Scientist: The target is an Actinoplanes enzyme of the catechol 2,3-dioxygenase-like lactoylglutathione lyase family: MRIRRISWLGVKTDSYQETRDFFADVAGLDVAYEKPDFAVFRMADGDLLEVFGPDADDPPEQFAAEKVVAGLLVDDIDEATATLRAAGIELLGPQQSGSDGYRWQHFRLPDGKVFELSTGPGAD

The starting nanobody is: EVQLLESGGGEVQPGGSLRLSCAASGFTFSSSDMSWYRQAPGKQREWVSTIDENGITSYAESVKGRFTISRDNAKNTLYLQMSSLRAEDTAVYYCAKPKDGPNSYYRRLRSFQWGQGTLVTVKP

This is the structural model for those sequences.
Amino acid sequence: MRIRRISWLGVKTDSYQETRDFFADVAGLDVAYEKPDFAVFRMADGDLLEVFGPDADDPPEQFAAEKVVAGLLVDDIDEATATLRAAGIELLGPQQSGSDGYRWQHFRLPDGKVFELSTGPGAD
Amino acid sequence: EVQLLESGGGEVQPGGSLRLSCAASGFTFSSSDMSWYRQAPGKQREWVSTIDENGITSYAESVKGRFTISRDNAKNTLYLQMSSLRAEDTAVYYCAKPKDGPNSYYRRLRSFQWGQGTLVTVKP
């Protein structure tokens, strides 16, 4: 398994407006997308930071306890998934795919933290 | 095949108004979030506004109180009513829709379908 980089970073918060305003107004990040209780910010080098409020449609409920979440870019998601399974790591739901070939798999560390493996367009 | 066709751009004096339209086809328009973006010469594409499938709207701070996003699901058309236009509003305006459904939230913005754009010029 080869993790190349963090593809995105997400922050879940009960205080959406304050957190969103921090990244927009204090940190000066560009708002790349926004809808109720959900914002995406673009960092100077193009990396994405996402803010999720309590009423956001995303992320899935398996992330419900996590305050910070991240996507991890891998070269071969099937190989990476097999490595996690052989190590006894819990996989959450099936591997999913978007229409453009983006694929992802959620997993849970032994301490309960949830991450996403990802590959394909938009992850790199 | 998804198609997004913007129209309604043109030249306008400062303080003037324009209404942009985006004719949409090839997908279930009423079930999609829809957004406007803009790109000034030499700058990155900038988020302007989003309307979700329930008609709830969000706006960039730079356009709040001056721009109104709306949708007509019977006509598969997205609108942007622009008023109190300023020189800094000069840009090509793009209609956008997400490519992937709710399960693809971790792949924001790299998965948008774009129109060809319509030019708005606010004279000095």

How does it sit?

Colleague: All structures and binding effects here are computed predictions, not laboratory measurements. With each chain numbered sequentially, binder D33, Y37, W47 and T50 lie along the target's V31 to K35 strand, while CDR3 reaches target W8, F52 and W104. This is our first template, the best design so far, against which changes are compared.

Scientist: What does S35Y do in CDR1?

Colleague: The serine only grazes target Y33. Predicted binding is reduced, and the variant has no reliable placement. Perhaps a ring has no room here.

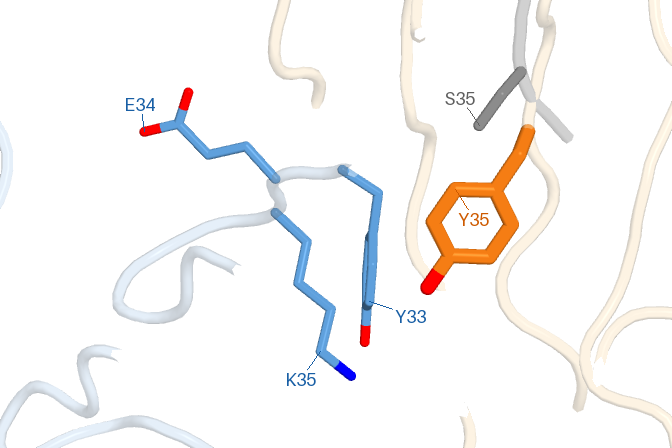
S35Y near target Y33, E34 and K35, with the old side chain gray, the new one orange and target residues blue. Here and below, any dashes link polar atoms that lie close in one sampled model; the discussion ignores those that don't recur across predictions.

Scientist: And D100N+Y105F in CDR3?

Colleague: Binder D100 skims target G98 and S99, while Y105 rests against target F52 and D58 to P60. Predicted binding is essentially unchanged. The asparagine has no lasting partner and the phenylalanine just brushes target D58, suggesting the old contacts add little in this pose. Neither change is kept.

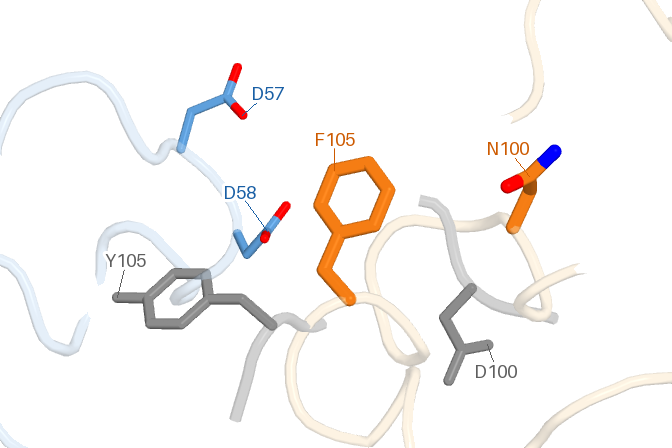
D100N+Y105F with target D57 and D58, the old binder overlaid on the new pose.

Scientist: What about D33Y in CDR1?

Colleague: The aspartate hydrogen-bonds to target Y33 and forms a salt bridge with target K35. The variant is a poorer predicted binder. Its placement is uncertain, but losing the charge pair is a plausible cause.

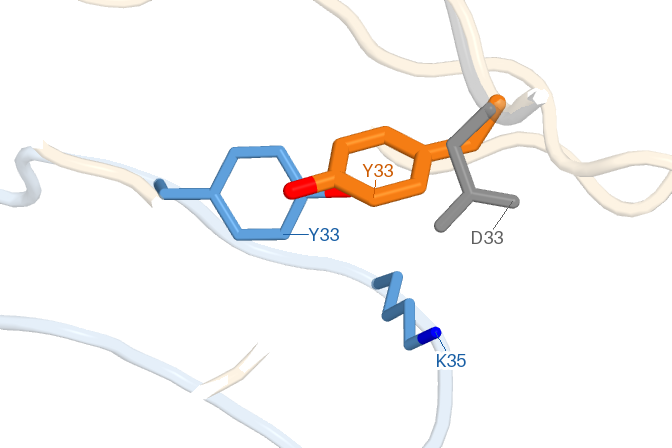
D33Y beside target Y33 and K35, the variant overlaid on the earlier pose.

Scientist: How does T50Y fare in CDR2?

Colleague: The threonine lies against target Y33 and hydrogen-bonds to the target's E34 backbone. Tyrosine is predicted to impair binding. No dependable pose emerges; the ring is probably too long to preserve that bond.

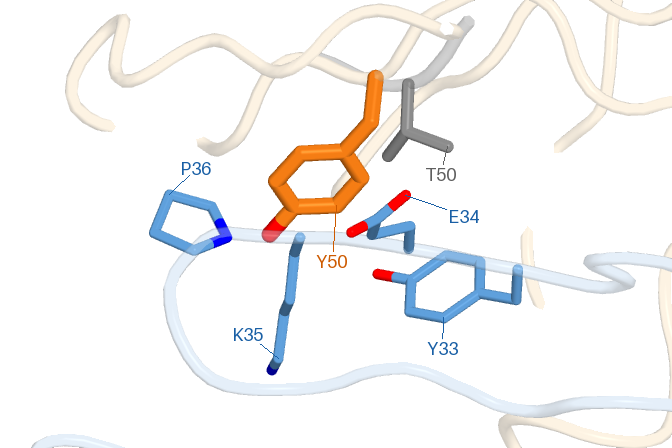
T50Y beside target Y33, E34, K35 and P36.

Scientist: What happens with I56G+K99S?

Colleague: In CDR2, I56 leans on target P36; in CDR3, K99 grazes target S99. Predicted binding is greatly improved, and this becomes the template. Both new residues make only faint contact, but the pose shifts: binder T50, D52 and S58 gain contact with target K35, P36 and E34, respectively, while binder L109 leaves target V40. Smaller residues may let CDR2 settle against the strand, though neither change can be credited alone.

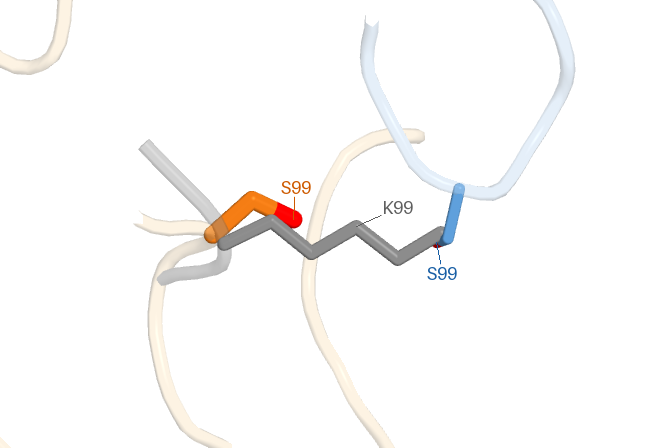
K99S near target S99, the old binder overlaid on the new pose.

Scientist: And R108H in CDR3?

Colleague: In this template, the arginine rests on target Y102. The variant is a far better predicted binder and becomes the template. Histidine nestles among target W8, Y102, W104 and E116, hydrogen-bonding to the last two and, through its backbone, to target E50. A compact polar ring seems to suit this aromatic pocket with its polar partners. Binder D100 also gains hydrogen bonds to target S99, while binder R110 releases target G122.

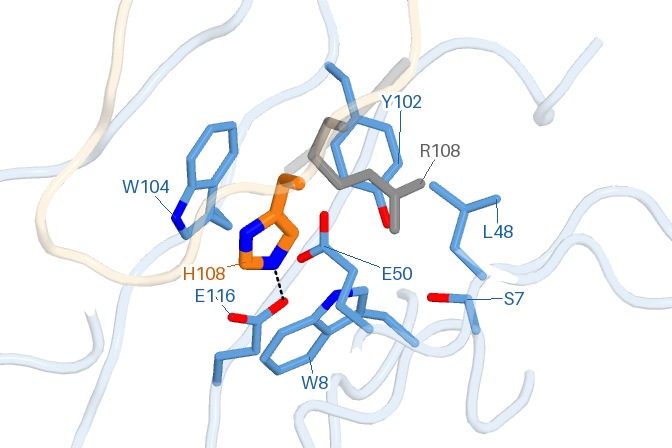
R108H among target W8, E50, Y102, W104 and E116.

Scientist: What does R110A do?

Colleague: The arginine lies against target L48 and Y102, hydrogen-bonding to the latter. Predicted binding is sharply reduced. Alanine touches only target G122, and binder D100 loses part of its hold on the target. The arginine's reach and polar tip probably help brace CDR3.

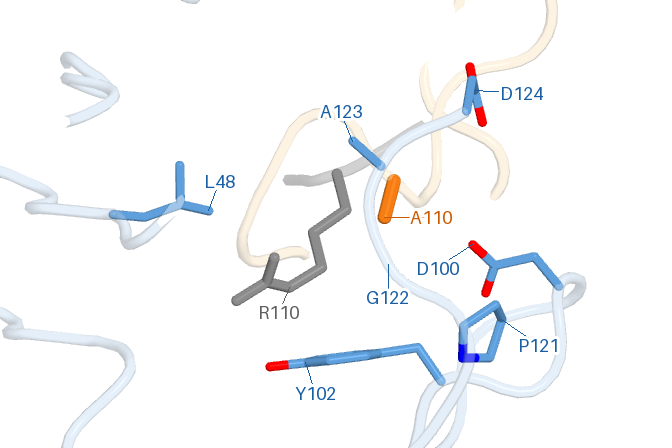
R110A with target L48, Y102 and G122.

Scientist: How about H108V?

Colleague: The histidine occupies the aromatic pocket, bonded to target W104 and E116. Valine is predicted to impair binding. It touches target W8, L48, E50 and Y102 without those bonds, so hydrophobic contact alone appears insufficient.

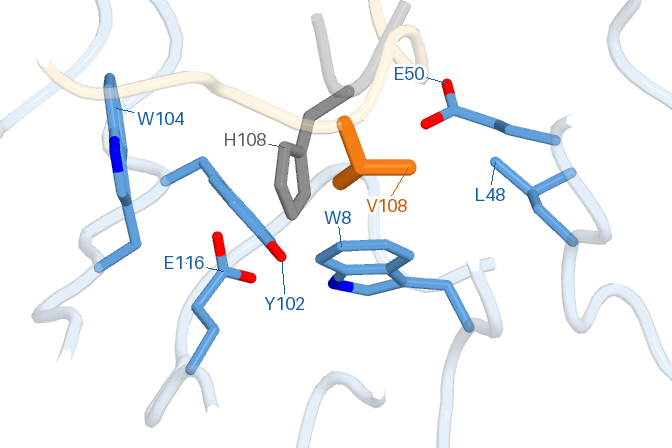
H108V among target W8, L48, E50, Y102, W104 and E116.

Scientist: And the trial with S111W?

Colleague: This CDR3 serine sits against target D100. The result is a much poorer predicted binder. Tryptophan finds no stable partner, and the binder's own D100 loses its bonds to target S99. The bulk may displace this part of the loop.

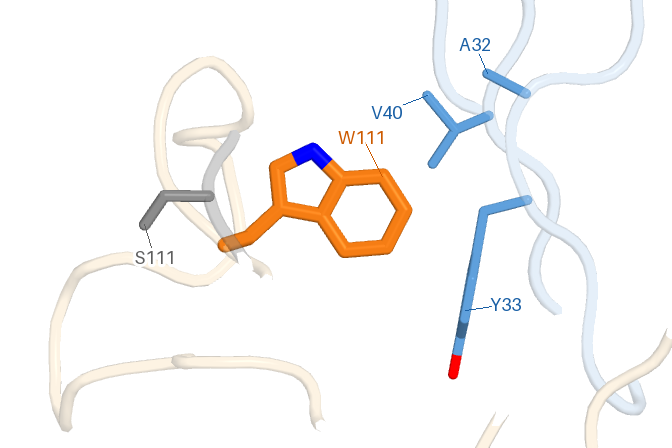
S111W with target A32, Y33 and V40, the old binder overlaid on the new pose.

Scientist: What comes of S58L+Y106F?

Colleague: Binder S58 touches target E34 and K35, while Y106 is tucked among target W8, G10, F52, P59, F63, V69 and H106. Together the changes are predicted to impair binding severely. The pose shifts, and leucine adds target P36, but phenylalanine retains only target W8. Either the missing hydroxyl or the larger CDR2 side chain could be responsible.

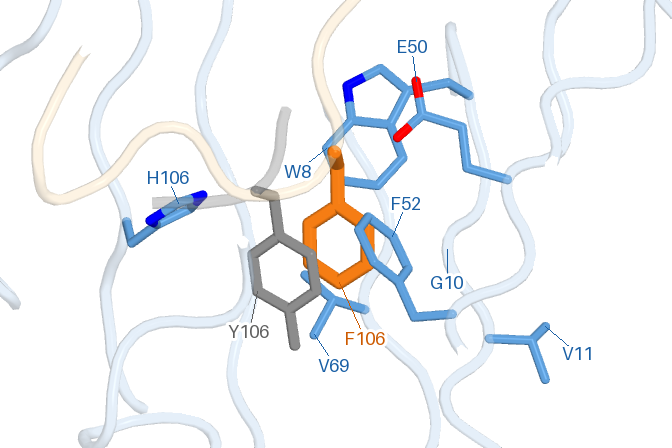
Y106F with target W8, G10, F52, V69 and H106.

Scientist: What about D52S in CDR2?

Colleague: The aspartate now only skims target K35 and P36. Predicted binding is about the same, and the template stays. Serine makes no persistent contact, so this acid seems dispensable.

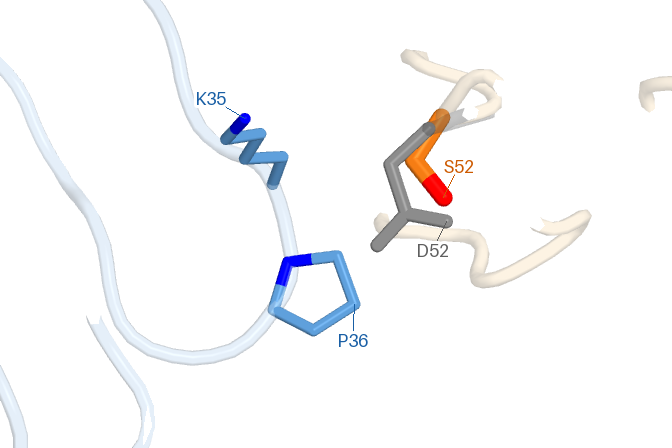
D52S near target K35 and P36.

Scientist: And D52N+S58N?

Colleague: Binder D52 brushes target K35 and P36, and S58 lies against target E34 and K35. Predicted binding is greatly reduced. Binder N52 rests on target P36 and N58 keeps the serine's partners, so the contacts don't explain the loss.

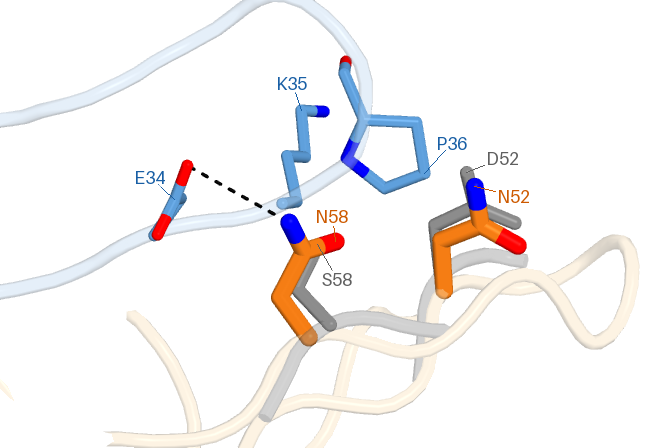
D52N+S58N beside target E34, K35 and P36.

Scientist: How does D100F fare?

Colleague: The binder's aspartate sits against target G98 and S99, hydrogen-bonding to that serine's backbone and side chain. This variant is a far poorer predicted binder. Phenylalanine holds no contact, and binder Y105 loses its backbone bond to target W104. Removing a polar anchor probably disturbs CDR3 more widely.

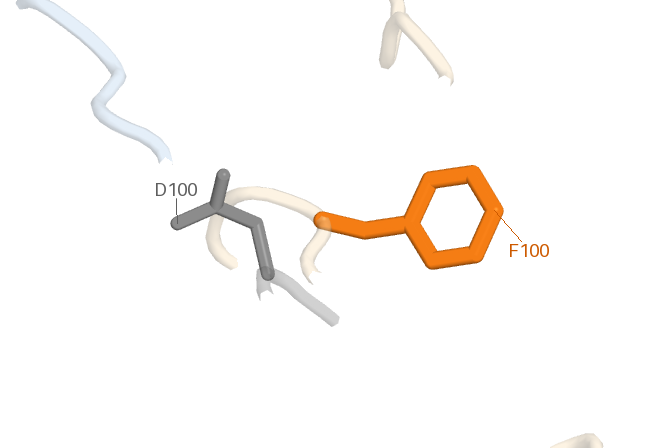
D100F, the old binder overlaid on the new pose, with no target residue near enough to draw.

Scientist: And D100N on its own?

Colleague: It replaces the same aspartate bonded to target S99. Predicted binding is reduced. Asparagine makes no lasting contact, and binder H108 loses its bond to target W104, although binder S99 gains one to target S99. The carboxylate apparently matters once it engages this target loop, which it scarcely did in the earlier paired trial.

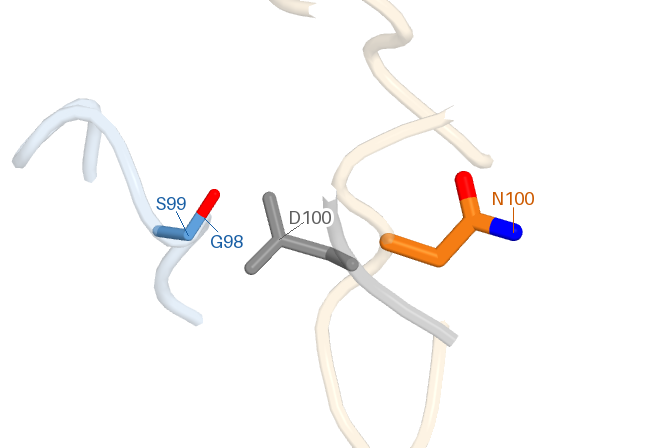
D100N near target G98 and S99.

Scientist: What does S99E+H108W do?

Colleague: Binder S99 grazes target S99, while H108 fills the pocket by target W104 and E116. The pair is predicted to impair binding strongly. In a shifted pose, glutamate hydrogen-bonds to target S99 but approaches the like charge of target D100, and tryptophan merely brushes target E50. Repulsion, an oversized ring or both could explain it.

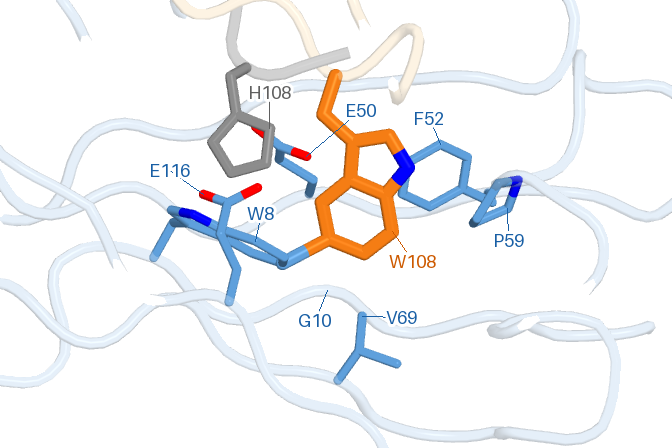
H108W with target W8, E50, F52 and E116.

Scientist: And D100S+Y106V?

Colleague: Binder D100 holds target G98 and S99, and Y106 fills the hollow lined by target W8, F52 and F63. Predicted binding is much reduced. The pose moves, serine has no steady partner, and valine reaches only target W8, E50 and F52. Two anchors seem weakened, though their shares cannot be separated.

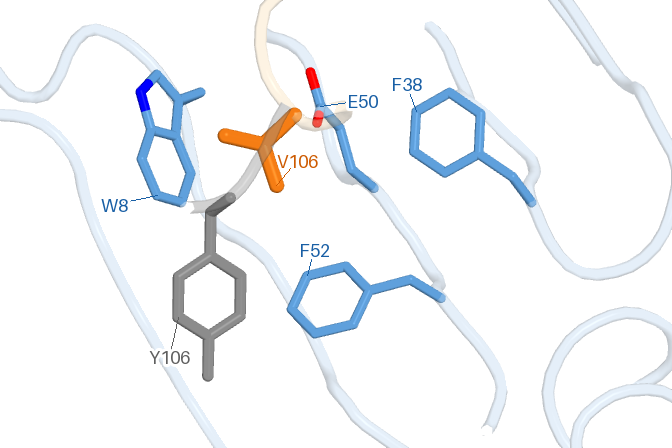
Y106V with target W8, F38, E50 and F52, the old binder overlaid on the new pose.

Scientist: Which design ranks highest overall?

Colleague: The one carrying I56G+K99S+R108H, a far better predicted binder than the start, with a confidently modelled interface: EVQLLESGGGEVQPGGSLRLSCAASGFTFSSSDMSWYRQAPGKQREWVSTIDENGGTSYAESVKGRFTISRDNAKNTLYLQMSSLRAEDTAVYYCAKPSDGPNSYYRHLRSFQWGQGTLVTVKP

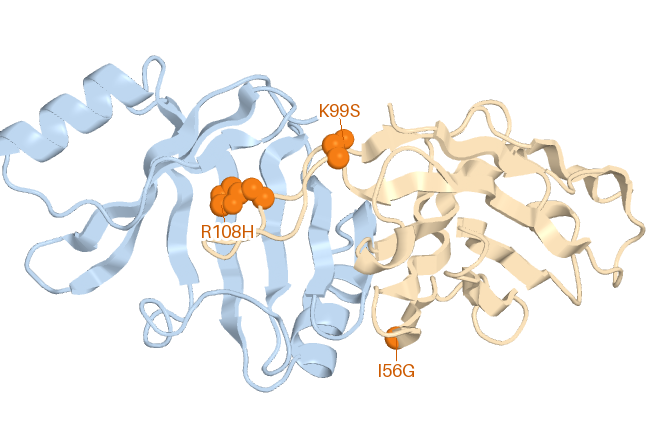
The final complex, target pale blue and binder pale orange, with side chains differing from the start as orange spheres.

Scientist: So what does this target want from a binder?

Colleague: Along the target's V31 to K35 strand, the predictions favor an acid at binder position 33 to meet target K35 and a small hydrogen-bonding residue at 50, with framework Y37 and W47 alongside. Tyrosine at binder 33, 35 or 50 is disfavored. Small residues at binder 56 and 99 are favored as a pair. Position 52 tolerates serine, and serine looks safest at 58, though its replacements appear only with other changes.

In CDR3, the predictions favor histidine at 108 to bond with target W104 and E116, aspartate at 100 for target S99, and arginine at 110 for target Y102. They also point to a small residue at 111 and, from paired changes only, tyrosine at 106. They argue against adding bulk where small residues sit close, or trading these hydrogen-bonding anchors for hydrophobic side chains.